Q: A lone tryptophan sits among the exposed phenylalanines on the sheet of cold-shock protein CspA, the target of this 89-residue minibinder.

Target: MTTGTVKWFNVQKGFGFIQPDDGGKDVFVHISAVERSGMQTLNEGQKISYEMETDRRSGKQSAGNLRAA

Starting binder: GREEELERELNRLLDELMPLLNEFHRLNKQGTKEGQRKALVVAKKIQRVVAAMDRIIRRMKSIPTAYVLAIIDYAKDKVPKFLKKIANQ

Backbone model:
């Protein structure tokens, strides 16, 4: 489980980025993960808890299992 | 195979595109003429990367992931609108 701050999220385009608290690279988040986590959107500056998920096809990582931090 | 090579190149271009989109967003949020000038430089880079990605996608047999399509859709929407806005100032 990792925490970060939503850098920006565009609900109409369905993605955004989370800045990890540990200072690592920004983490991509897709609206499908937001919806699966019971949320409708994310807001800039929102503190969030997440887990890294790996897309099997591309090997790219994104945030999932989102929770209010 | 050839499809795997195309997907690797697409992923490389995506790695280049994502920080450009973050920077573009940040610069536009500044609300300053200097931020706008810098965003213009970044916007032109984004357009070149997206064009390269489009060329790869046209050659692929499979449809890119929703992840890739969402990012490209954002860039194809926001960047031209920004450029039009700048041209009208």
């Amino acid at each position: 489980m990792t925490t970060g701050t939503v850098k920006w999220f565009n609900v109409q385009k369905g993605f955004g980025f989370i800045q990890p608290d540990d200072g690592g690279k920004d983490v991509f988040v897709h609206i499908s993960a937001v919806e699966r986590s019971g949320m409708q959107t994310l807001n800039e500056g929102q503190k969030i808890s997440y887990e890294m998920e790996t897309d099997r096809r591309s090997g790219k990582q994104s945030a999932g299992n989102l929770r209010a931090a | 195979g050839r499809e795997e090579e195309l997907e690797r190149e697409l992923n490389r271009l995506l790695d280049e595109l994502m920080p450009l989109l973050n920077e573009f967003h940040r610069l536009n949020k500044q609300g300053t003429k200097e931020g706008q000038r810098k965003a213009l430089v970044v916007a032109k880079k984004i357009q070149r990367v997206v064009a390269a990605m489009d060329r790869i996608i046209r050659r692929m047999k499979s449809i890119p992931t929703a992840y890739v399509l969402a990012i490209i859709d954002y860039a194809k929407d926001k960047v031209p609108k920004f450029l039009k806005k700048i041209a009208n100032q």

What kind of evidence is there on its variants?

A: Every structure and binding outcome here comes from computation rather than measurement.

Q: After K29N, how well does the binder bind?

A: About as well as before, by prediction. This helix 1 position gives up its salt bridge to the target's E44, which seems dispensable. The starting design stays.

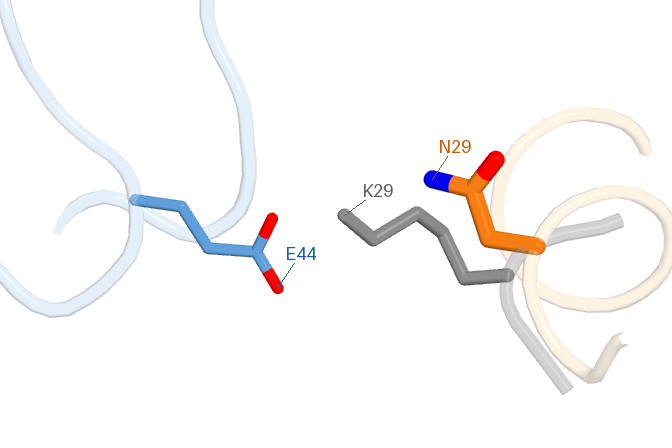
K29N near target E44, with the old side chain gray, the new one orange and target residues blue. Throughout, dashed lines are the polar contacts of just the one model drawn; the discussion ignores those that don't recur across predictions.

Q: How does L21A change affinity?

A: It is predicted to raise it greatly. On helix 1, leucine only grazes the target's W8 and F15, and alanine grazes just W8. Trimming it may let neighbors settle differently: among other shifts, binder Y67 leaves target K60 and hydrogen-bonds to target S62. L21A is carried forward.

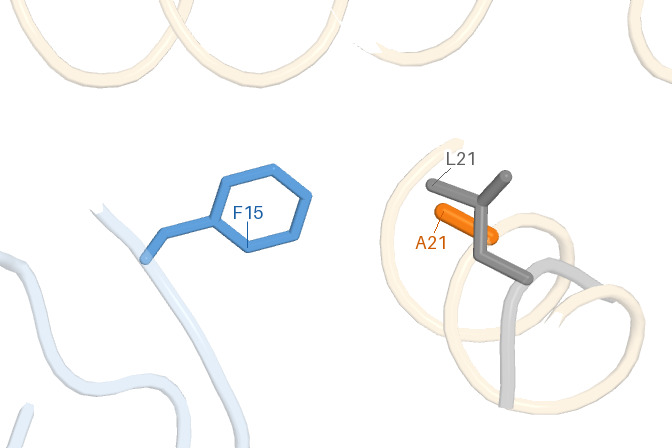
L21A beside target F15.

Q: Would Y67R leave binding unaffected?

A: No, predicted binding rises. On helix 3, tyrosine lies against the target's F28, H30 and S62, hydrogen-bonding to the last. Arginine lies along target F28 and K60 and hydrogen-bonds to the Q61 backbone, plausibly a better use of a long chain with a polar tip. Y67R is kept.

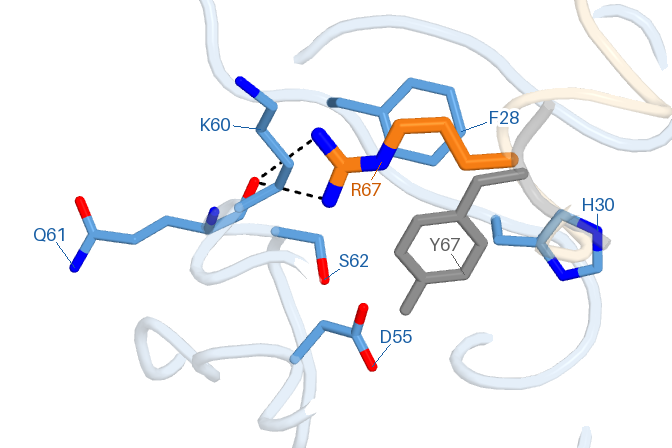
Y67R among target F28, H30, K60, Q61 and S62.

Q: Should D15W be avoided?

A: Yes, modelled binding drops. Tryptophan on helix 1 touches the target's K60 and Q61 and hydrogen-bonds to S58, but this apparently cannot replace aspartate's salt bridge to K60. Binder N11 and L14 also lose their packing against that lysine. D15 stays.

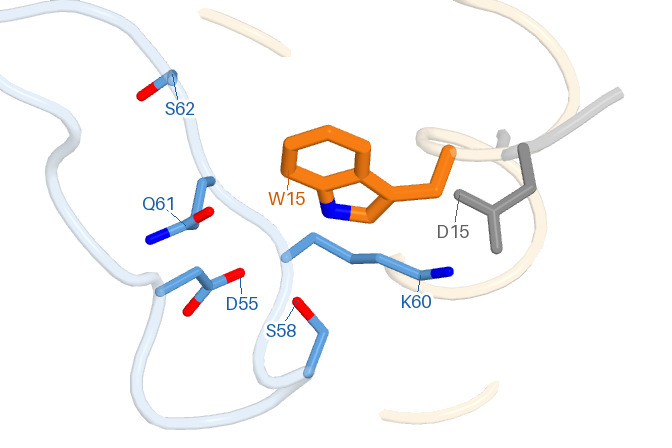
D15W near target S58, K60 and Q61.

Q: How does T65Y compare with the best design so far?

A: It is expected to underperform, so T65 stays. This loop position still rests on the target's R57 and adds S58, so the contacts do not explain the decline.

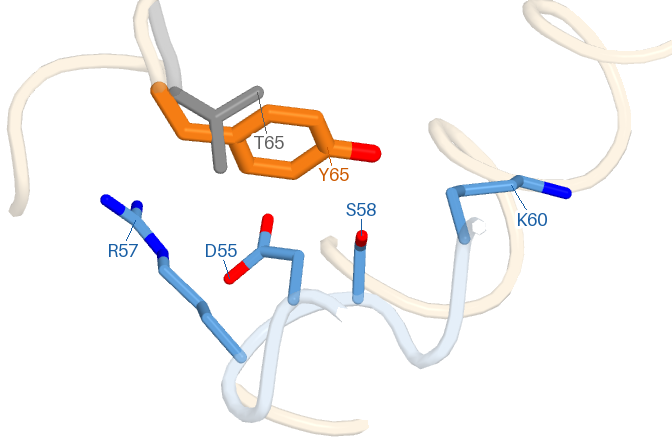
T65Y beside target R57 and S58.

Q: Does N22Q raise, lower or preserve binding?

A: It lowers predicted binding sharply and is dropped. Asparagine on helix 1 hydrogen-bonds to the target's W8 and D26 while touching F17. Glutamine loses the W8 bond, perhaps because its extra carbon displaces the amide.

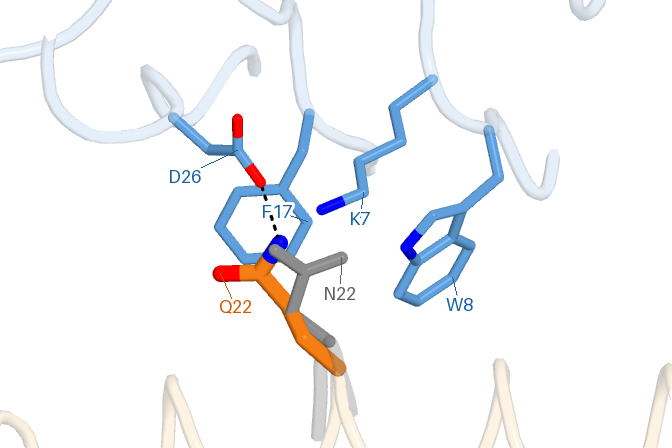
N22Q among target W8, F17 and D26.

Q: After I71V and Y74I together, how well does the design bind?

A: Far less well, by prediction, and neither edit is kept. On helix 3, I71 covers the target's F15 and F28, and Y74 its W8, K13 and F15. Smaller side chains may cover these poorly, but the variant cannot be placed reliably, and neither edit can be blamed alone.

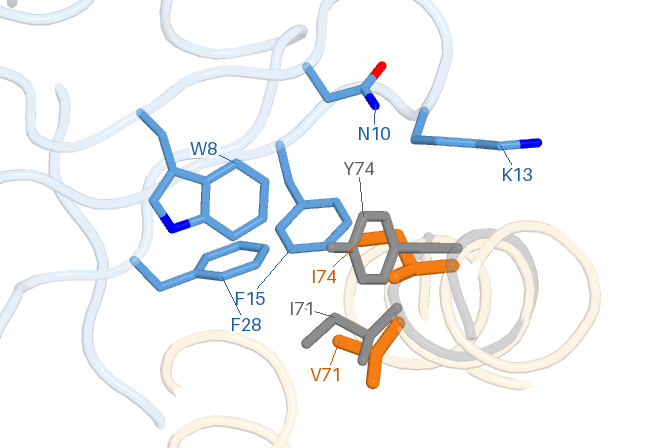
I71V and Y74I, laid onto the earlier design's pose, near target W8, K13, F15 and F28.

Q: What does E7Y do to affinity?

A: Computed affinity falls steeply. Tyrosine on helix 1 still touches the target's R57 but cannot form glutamate's salt bridge. The binder's S62, I63 and T65 also lose hold of R57, suggesting that the charge positions it for this loop. E7 stays.

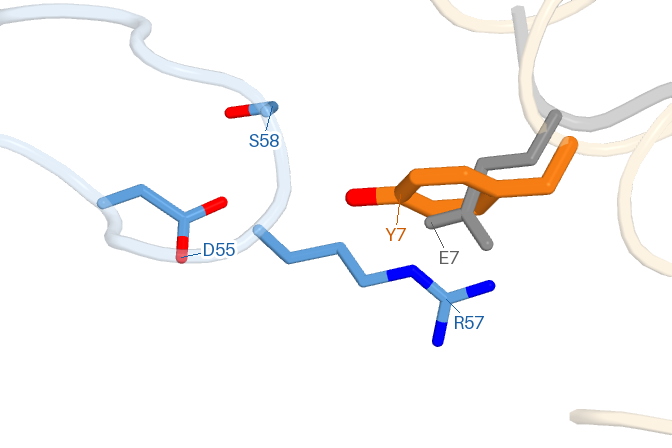
E7Y near target D55, R57 and S58.

Q: Is it true that N11D would leave binding unaffected?

A: No, a large drop is predicted, so N11 stays. Aspartate on helix 1 keeps the packing and backbone hydrogen bond with target K60 and adds contact with S58, while binder E7 stops packing against target R57. These modest shifts leave so large a loss unexplained.

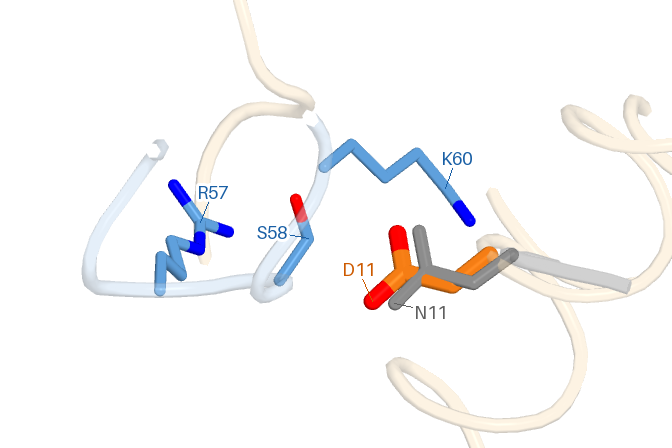
N11D beside target R57, S58 and K60.

Q: Should the pair M18E and A70S be avoided?

A: No, it boosts modelled binding. On helix 1, methionine touches the target's F28, whereas glutamate spans F17 and F28. On helix 3, alanine only brushes the target, whereas serine's hydroxyl hydrogen-bonds to its H30 and K13 backbone. Either edit could be responsible, and both are carried forward.

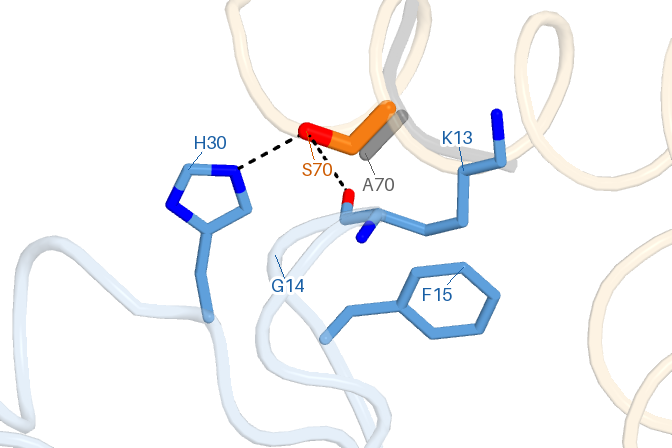
A70S among target K13, G14, F15 and H30.

Q: How does D73R fare against the best design so far?

A: It is expected to roughly match it, and D73 stays. This helix 3 position loses its salt bridge to target K13 but still touches it. Binder D77 also pairs with that lysine, which may cushion the loss.

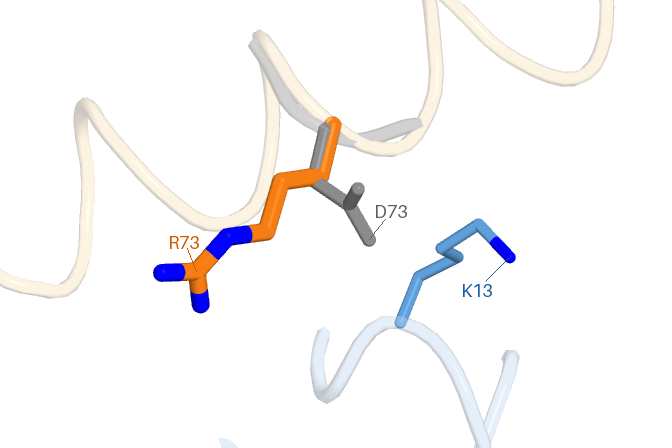
D73R beside target K13.

Q: Is binding raised, lowered or preserved by R67W?

A: Lowered, in the prediction. Tryptophan sits against the target's F28, H30 and D55, giving up K60 and the hydrogen bond to the Q61 backbone. Like tyrosine, it suggests that a ring is no substitute for that bond. R67 stays.

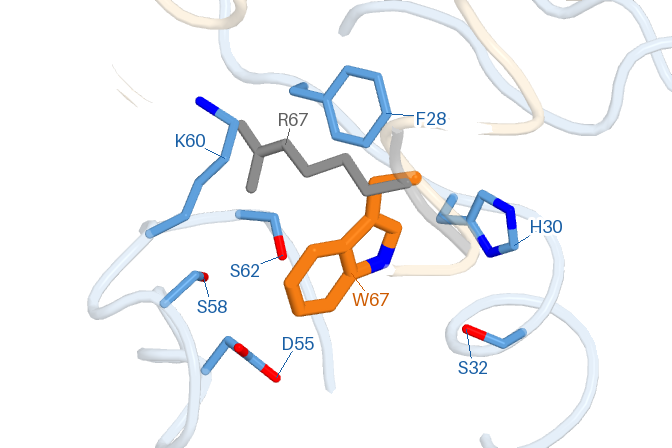
R67W among target F28, H30, D55 and K60.

Q: After T65E, how well does the binder bind?

A: About as well as before, as modelled. The loop residue leaves target R57 and hydrogen-bonds to S58, but approaches the target's negatively charged D55. Gain and cost may cancel, and T65 stays.

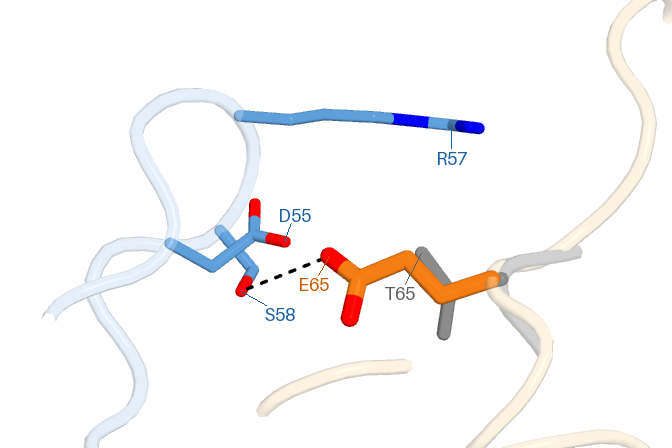
T65E near target D55, R57 and S58.

Q: How do N22Q and R67Q together change affinity?

A: They are predicted to lower it greatly, and neither is kept. Binder Q22 holds both hydrogen bonds, to target W8 and D26, this time, while Q67 keeps its packing but loses the bond to the target's Q61 backbone. N22Q alone is already costly in an earlier design, so R67Q's share is unclear.

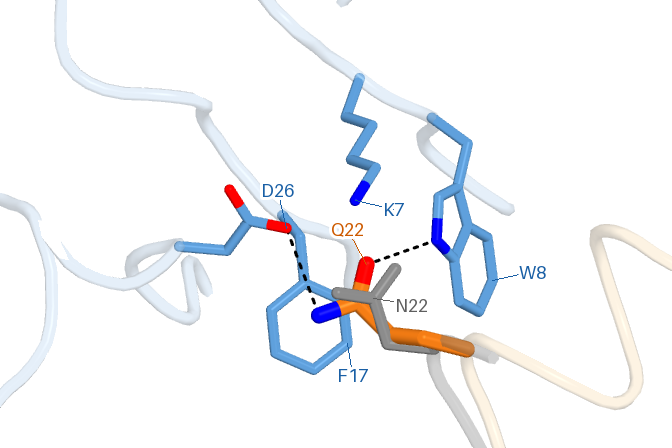
N22Q near target K7, W8, F17 and D26.

Q: Would I56V with R67M leave binding unaffected?

A: No, computed binding drops, and both are set aside. Position 56, on helix 2, has no lasting target contact either way. Methionine rests on the target's F28, H30 and K60 but lacks arginine's bond to Q61. That may be the cost, though I56V could matter within the binder.

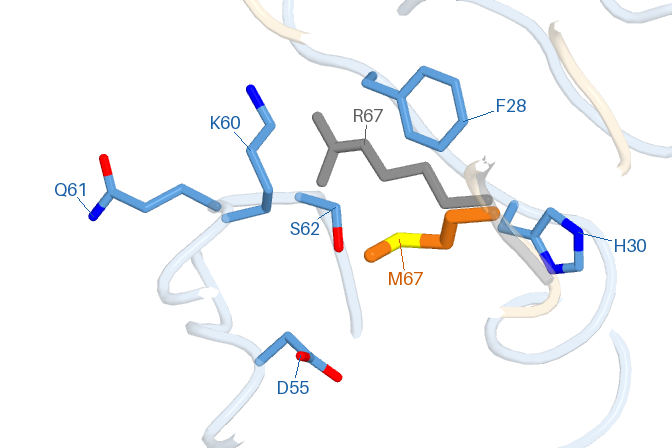
R67M among target F28, H30, K60 and Q61.

Q: Should A66I be avoided?

A: Yes, predicted binding drops sharply. On helix 3, alanine just skims the target's H30, whereas isoleucine presses against it. Binder S70 loses its bond to the target's K13 backbone and binder E18 leaves target F28, so the bulk may shift the interface. A66 stays.

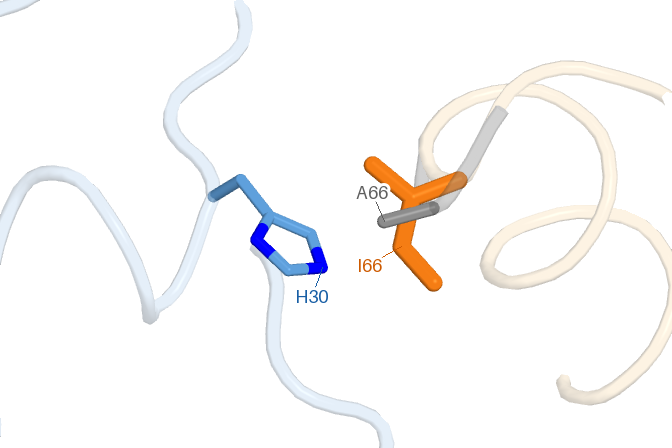
A66I beside target H30.

Q: Does N22Q alone raise, lower or preserve binding in the best design so far?

A: It again lowers modelled binding greatly, and N22 stays. Glutamine touches the target's W8 and F17 but bonds to neither W8 nor D26. Every design carrying it fares badly, whether those bonds survive or not, so its length may simply fit poorly.

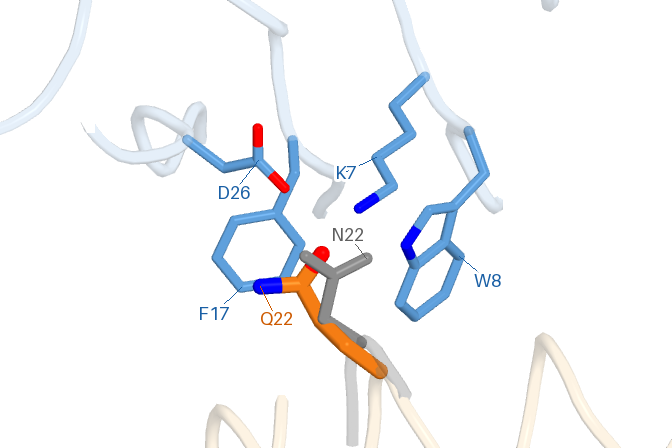
N22Q beside target W8, F17 and D26.

Q: Which design is best overall?

A: The one carrying M18E, L21A, Y67R and A70S. It is predicted to bind far better than the start, with a confidently modelled interface.

Its sequence: GREEELERELNRLLDELEPLANEFHRLNKQGTKEGQRKALVVAKKIQRVVAAMDRIIRRMKSIPTARVLSIIDYAKDKVPKFLKKIANQ

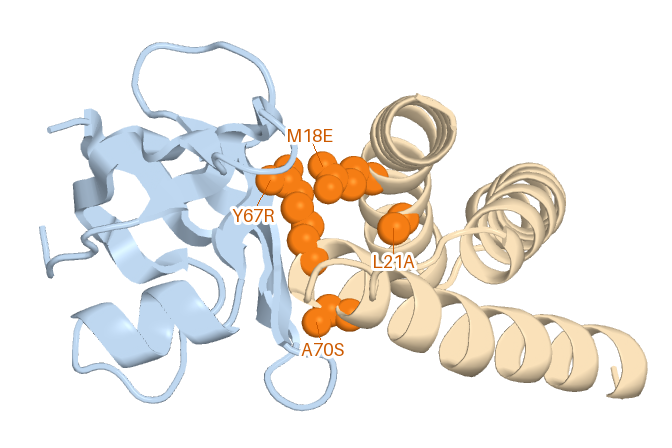
The whole final complex, target pale blue and binder pale orange, with side chains that differ from the start as orange spheres.

Q: What does this target want from a binder?

A: The predictions favor covering its aromatic patch while pairing with the polar groups around it. Binder I71 and Y74 supply hydrophobic bulk over target F15, with Y74 also reaching W8, and the short amide of binder N22 links target W8 and D26. Acidic side chains at binder 7 and 15 meet target R57 and K60, and arginine at 67 reaches across target F28 to the Q61 backbone. Small alanine is favored at 21, as is the combination of glutamate at 18 and serine at 70.

The predictions disfavor extra bulk at 21 and 66, glutamine at 22, aspartate at 11, the aromatic rings tried at 7, 15, 65 and 67, and shrinking 71 and 74 together. The salt bridges from binder 29 and 73 each appear optional.